User: The target is CutA, a divalent-cation tolerance protein from a Candidatus Poseidoniales archaeon: MALVLMFTTCPDSAVASELANGTLDAGLAVCILQAPVESLYDWQGKREAEGEVVALFKTSVAKADDLEKWLAENHPYEVPAIIRIGARANESYADWLAEVLEA

The starting design is a 90-residue minibinder: GSEELVIVFREGHPYPVPRSEKGARKLARFLARLLAPYVVRVEVDVERETVRLWLDASDLSDEEVAEIIKVVRSLARRATAWAVELHISR

Structure prediction before any mutation:
Amino acid sequence: MALVLMFTTCPDSAVASELANGTLDAGLAVCILQAPVESLYDWQGKREAEGEVVALFKTSVAKADDLEKWLAENHPYEVPAIIRIGARANESYADWLAEVLEA
Amino acid sequence: GSEELVIVFREGHPYPVPRSEKGARKLARFLARLLAPYVVRVEVDVERETVRLWLDASDLSDEEVAEIIKVVRSLARRATAWAVELHISR
């Protein structure tokens, strides 16, 4: 059963929670996972490491465009990473998710 | 006795961040929502490229204030190259 996972990064859990609560209030996502990560990148000739939080939003195919737009408009970064991942879930979970999003 | 703490976040960006007025206003709106019960005033000063927030922290513990400062710092480092100025009244 098809669903969509929407991935973004935040500077900390407070920001991730604010986005998660907003998408729940708007009926755009059902479950949001948050995980602390270390981000590695090169800047000014140096390898840098920064702590970040990944937020992973579970939604339906039908809601995915609205969720992406909402995140783009409400994320505190001007140019946030918002990455859509198409996924297949077990039928009972996908059915539950669809029911919650349509309620 | 109350006092006002003023903190300016201007530096420490881990990589180039946007400098646009649009981005600064986006951050200001996010901070107003995030800190909503405590926010007294929000300003976006285009001339000085500064986002300013005034918070009433009279009912907050030292630990809660420290957490707010930490969150605002982490956002300021990544969301905008504009300065972020935080005024906290206790």

Where do they meet?

Model: Every structure and outcome here is a computed prediction, with nothing observed experimentally. The binder's first helix lies against target V15, E18, L19 and the stretch from A72 to Y77. Its second helix meets target P11, D12 and A14, along with the acidic strand residues E50 and E52. A binder loop reaches target Y41, W43 and E78. This design is the first template, the running best on which each candidate is built and against which it is judged.

User: What happens with K26->G, R33->F and A79->H together in the binder?

Model: That candidate scores below the template. In the first helix, K26 hydrogen-bonds to the backbone of target A72, H75 and Y77, while R33 forms a salt bridge with target E18 and a hydrogen bond to the N74 backbone. In the second, A79 rests against target Y77. The candidate has no reliable predicted placement. Losing those polar links is a plausible cause, but no single edit can be blamed.

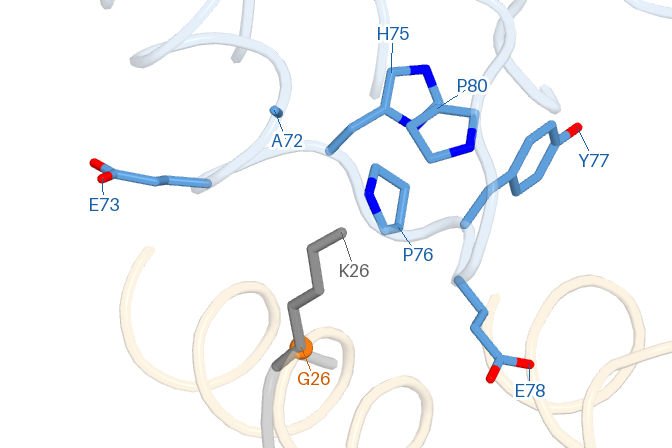
The K26->G edit near target A72, H75 and Y77, with the old side chain in gray, the new one in orange and target residues in blue. The close-ups each come from a single predicted structure, whose polar contacts are dashed; the description keeps to bonds found in a majority of the models.

User: What about P18->Y in the binder's loop?

Model: It scores about level with the template. The proline touches target E78, and the larger tyrosine reaches V79 as well. Meanwhile binder P16 loses contact with target W43, which may offset the gain. The edit is not kept.

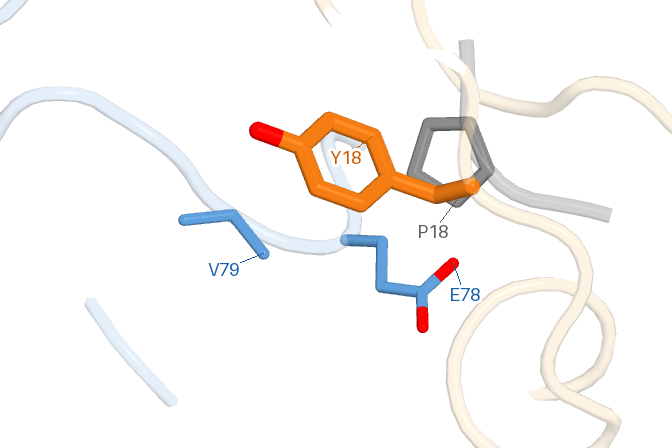
Binder P18->Y beside target E78 and V79.

User: And P14->V, in the same loop?

Model: The score is essentially unchanged, so the template stays. Valine keeps the backbone hydrogen bond to target Y41 and the contact with E50, giving up only the proline's packing against Y41. That packing appears dispensable.

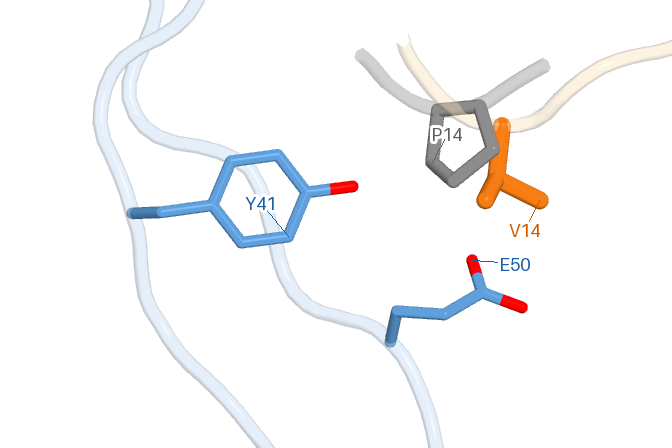
Binder P14->V with target Y41 and E50.

User: How does R78->E in the second helix fare?

Model: It is inferior by the score. Binder R78 lies against target P11 and Y77 and forms salt bridges with E50 and E52. With glutamate there, the binding arrangement becomes uncertain. A negative charge facing those acidic residues would likely replace attraction with repulsion.

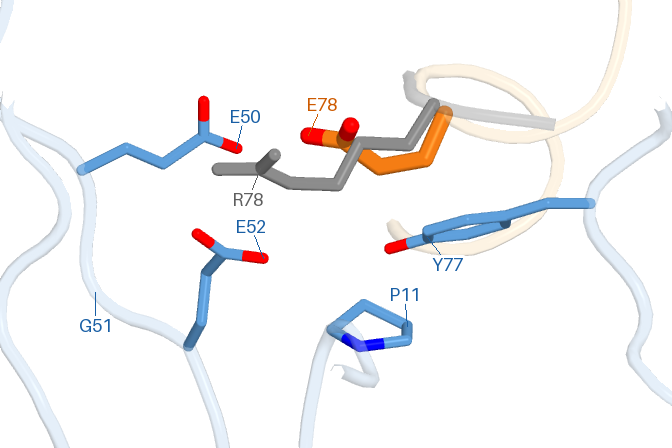
Binder R78->E among target P11, E50, E52 and Y77.

User: What does L75->F do in that helix?

Model: The candidate falls below the template in score. Binder L75 nestles among target P11, V15 and P76, a nonpolar patch, and the phenylalanine version cannot be placed with confidence. The ring is also hydrophobic, so its size or rigid shape is the likelier problem.

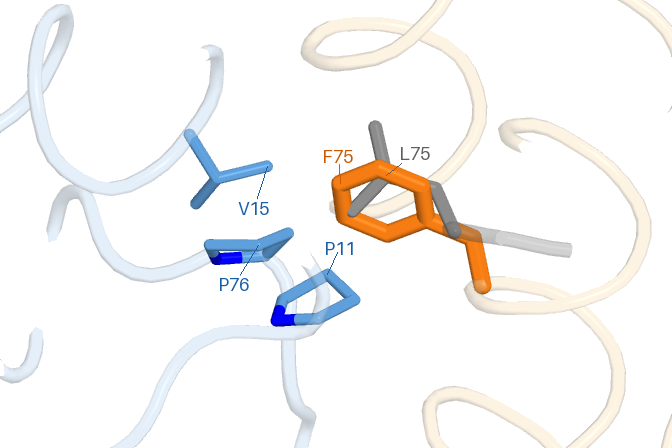
Binder L75->F with target P11, V15 and P76.

User: How about F30->I in the first helix?

Model: By the score, it is inferior. The ring of binder F30 spans target V15, E18, L19 and P76, and no dependable complex is predicted with isoleucine. A smaller, branched side chain probably cannot cover the same surface.

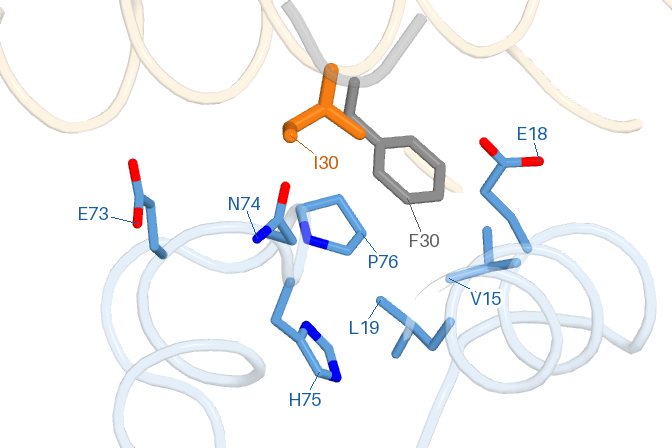
Binder F30->I facing target V15, E18, L19 and P76.

User: And F30->V?

Model: This also scores below the template, and its position on the target is unresolved. Valine is shorter still, so it would presumably leave a gap where the ring meets target V15, L19 and P76. Nonpolar character alone seems insufficient.

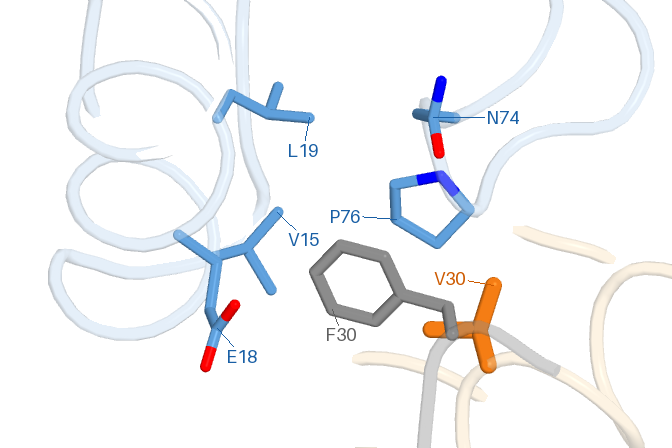
Binder F30->V near target V15, L19 and P76.

User: What if the binder takes F30->L, R33->E and L75->F at once?

Model: The combination is inferior by the score, with no trustworthy pose to inspect. It removes the F30 ring, puts an acid where R33 pairs with target E18, and crowds the spot L75 fills. Since L75->F lowers the score alone, this says little about the other edits individually.

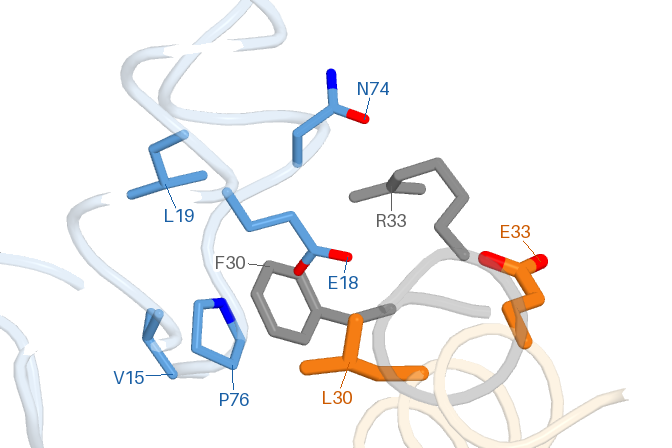
Binder F30->L and R33->E with target V15, E18, L19, N74 and P76.

User: What comes of F30->P?

Model: It scores below the template, and the prediction settles on no clear binding mode. Like isoleucine and valine, proline lacks the broad ring that covers target V15 and P76. It also has no backbone amide hydrogen, so it may distort the binder's first helix.

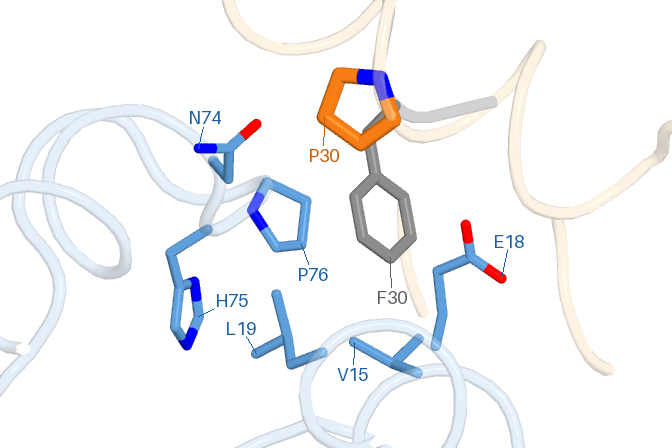
Binder F30->P, laid onto the earlier design's pose, near target V15, L19 and P76.

User: What about V71->T in the second helix?

Model: This candidate scores above the template. Binder V71 touches target A14, whereas threonine sits against D12 and hydrogen-bonds to it. Threonine has nearly the shape of valine but carries a hydroxyl, which plausibly suits a position beside an aspartate. The T71 design becomes the template.

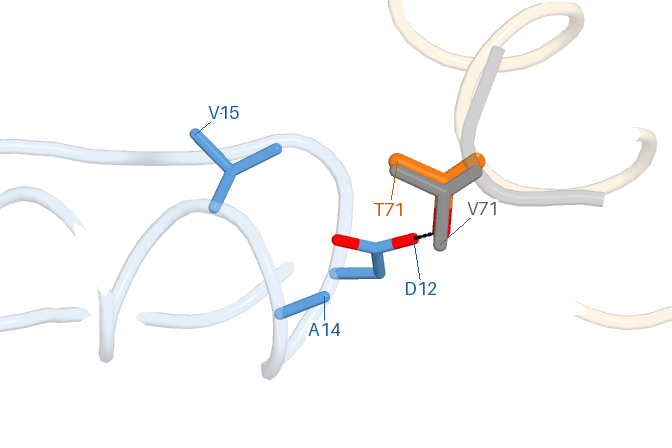
Binder V71->T with target D12, A14 and V15.

User: How does R33->Y do on that template?

Model: It is inferior by the score. Binder R33 pairs with target E18 and hydrogen-bonds to the backbone of N74, and with tyrosine the docking is uncertain. Tyrosine can donate a hydrogen bond but has no positive charge, as is true of the phenylalanine and glutamate in the combined candidates. That suggests the salt bridge matters.

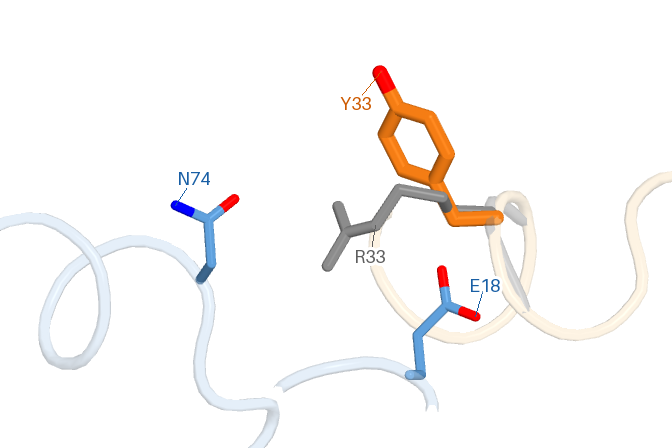
Binder R33->Y beside target E18 and N74.

User: And P18->Y, now that T71 is present?

Model: Again the score hardly moves. Tyrosine adds target V79 to the E78 contact, and binder R78 gains a salt bridge with target E52, which this template lacks. However, binder P16 leaves target W43 and binder K26 stops resting against target Y77. The changes seem to cancel, and the edit is set aside.

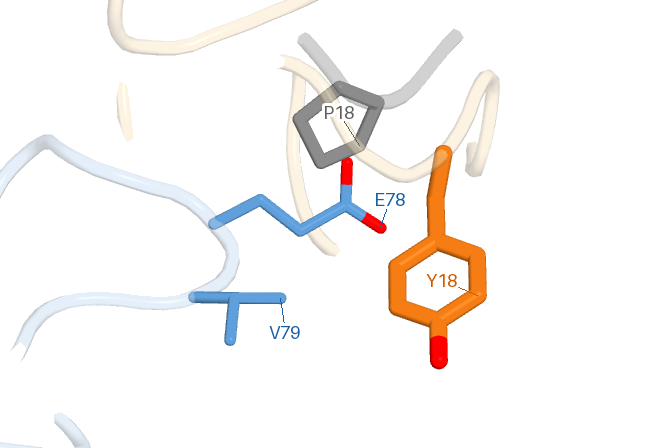
Binder P18->Y with target E78 and V79.

User: What about P14->G, F30->R and L75->M together?

Model: That candidate scores far below the template and has no credible predicted placement. Glycine removes the binder loop's side-chain contact at position 14, arginine brings a charge to the largely nonpolar surface under F30, and methionine replaces the leucine among target P11, V15 and P76. The arginine is a reasonable suspect, but the effects cannot be separated.

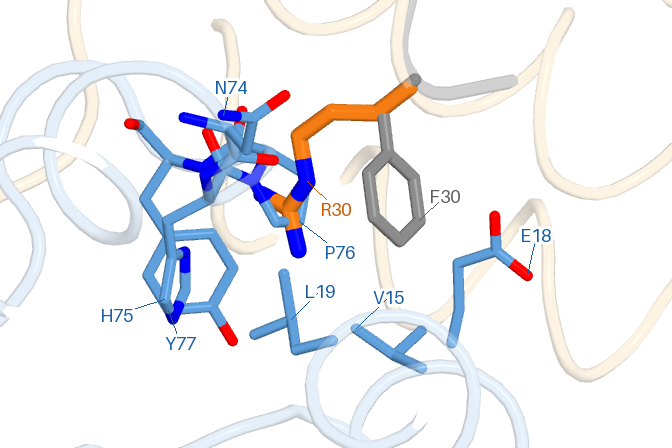
Binder F30->R, laid onto the earlier design's pose, near target V15, E18, L19 and P76.

User: What does S74->L in the second helix give?

Model: It is superior by the score. Binder S74 hydrogen-bonds to target D12 in the starting design, but in the current template it only lies against P11. Leucine covers both P11 and D12, and binder R78 picks up the salt bridge with target E52. With T71 already bonding to D12, a larger, helix-friendly nonpolar residue probably makes better use of this position. The template now carries T71 and L74.

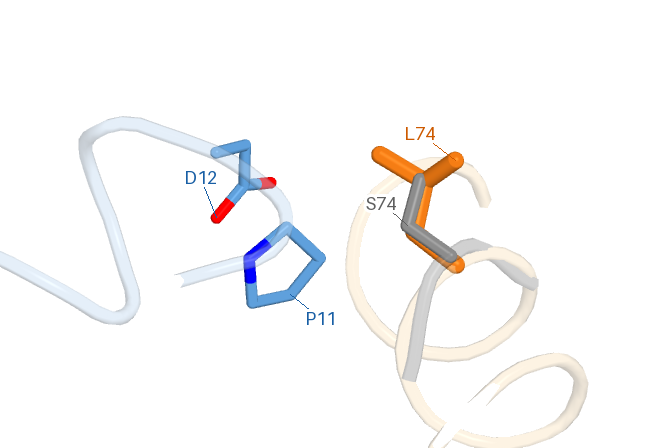
Binder S74->L against target P11 and D12.

User: And A79->F, further along that helix?

Model: The candidate scores below the template. Binder A79 sits against target Y77, while phenylalanine merely grazes target E78. Binder R78 gains a hydrogen bond to target Y77, but binder K26 loses its packing there and binder P18 separates from target E78. The ring seems too large for the alanine's spot and may unsettle its neighbors.

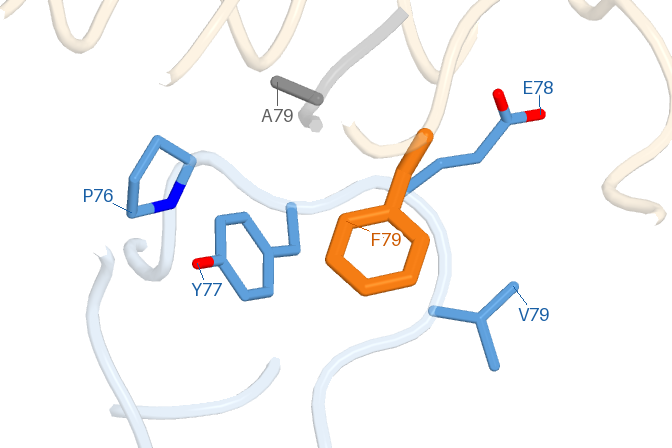
Binder A79->F near target Y77 and E78.

User: How does L75->W fare?

Model: By the score it is far inferior, and no convincing complex emerges. Tryptophan is bulkier than the phenylalanine that also scores lower here. Both results suggest that the space among target P11, V15 and P76 fits leucine but has little room for an aromatic ring.

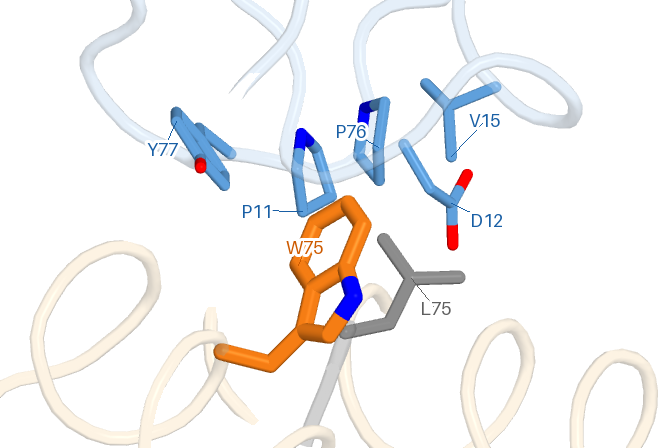
Binder L75->W among target P11, V15 and P76.

User: What happens with P16->F, P18->Y and L34->F together?

Model: This candidate scores far above the template and replaces it. In the binder's loop, F16 lies against target Y41, whereas P16 touches W43, and binder H13, P14 and Y15 now all meet W43. Binder Y18 adds target V79 to its E78 contact. In the first helix, F34 keeps the leucine's contact with target E18 and extends to A14. Binder R78 loses its packing against target E50 and E52 but keeps the salt bridges.

Broader coverage by the rings and a resettled loop could explain the gain. P18->Y alone is neutral on earlier templates, and the other edits never appear separately, so the credit belongs to the set.

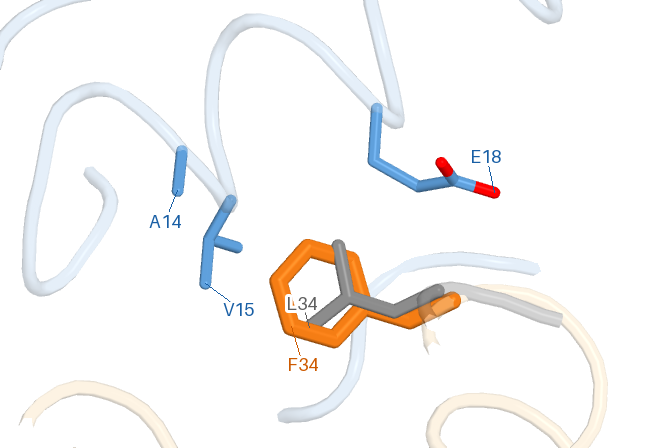
Binder L34->F with target A14, V15 and E18.

User: Which design is best overall?

Model: The one carrying P16->F, P18->Y, L34->F, V71->T and S74->L, which scores far above the starting design and has a confidently predicted interface: GSEELVIVFREGHPYFVYRSEKGARKLARFLARFLAPYVVRVEVDVERETVRLWLDASDLSDEEVAEIIKTVRLLARRATAWAVELHISR

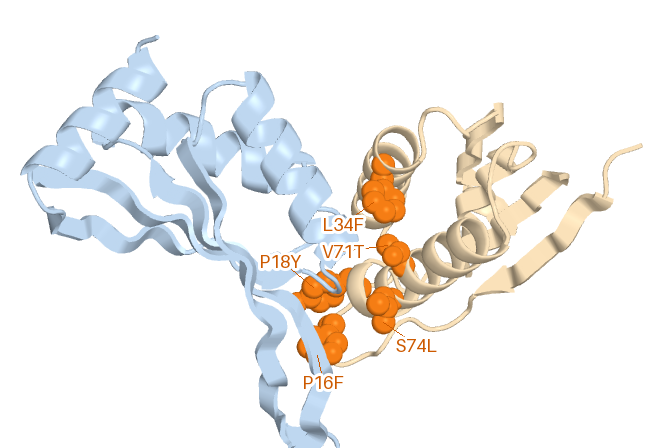
The whole final complex, with the target in pale blue, the binder in pale orange and side chains that differ from the start as orange spheres.

User: So what does this target want from a binder?

Model: The predictions favor a closely fitted nonpolar center, with phenylalanine at binder position 30 over target V15 and P76, and leucine at 75 among target P11, V15 and P76. Around it they favor positive charges, with binder R33 facing target E18 and binder R78 facing E50 and E52. Binder R77 also pairs with target E50, and binder K26 bonds to the target backbone, though neither is tested alone.

Near target P11 and D12, the preferred pairing is a small hydroxyl-bearing side chain at binder 71 and leucine at 74. Aromatics at binder 16, 18 and 34 are favored as a group, reaching target Y41, V79 and A14 respectively, while binder 14 tolerates valine in the starting loop.

The predictions argue against small side chains or proline at binder 30, aromatic bulk at 75 or 79, losing the positive charge at 33, and an acid at 78.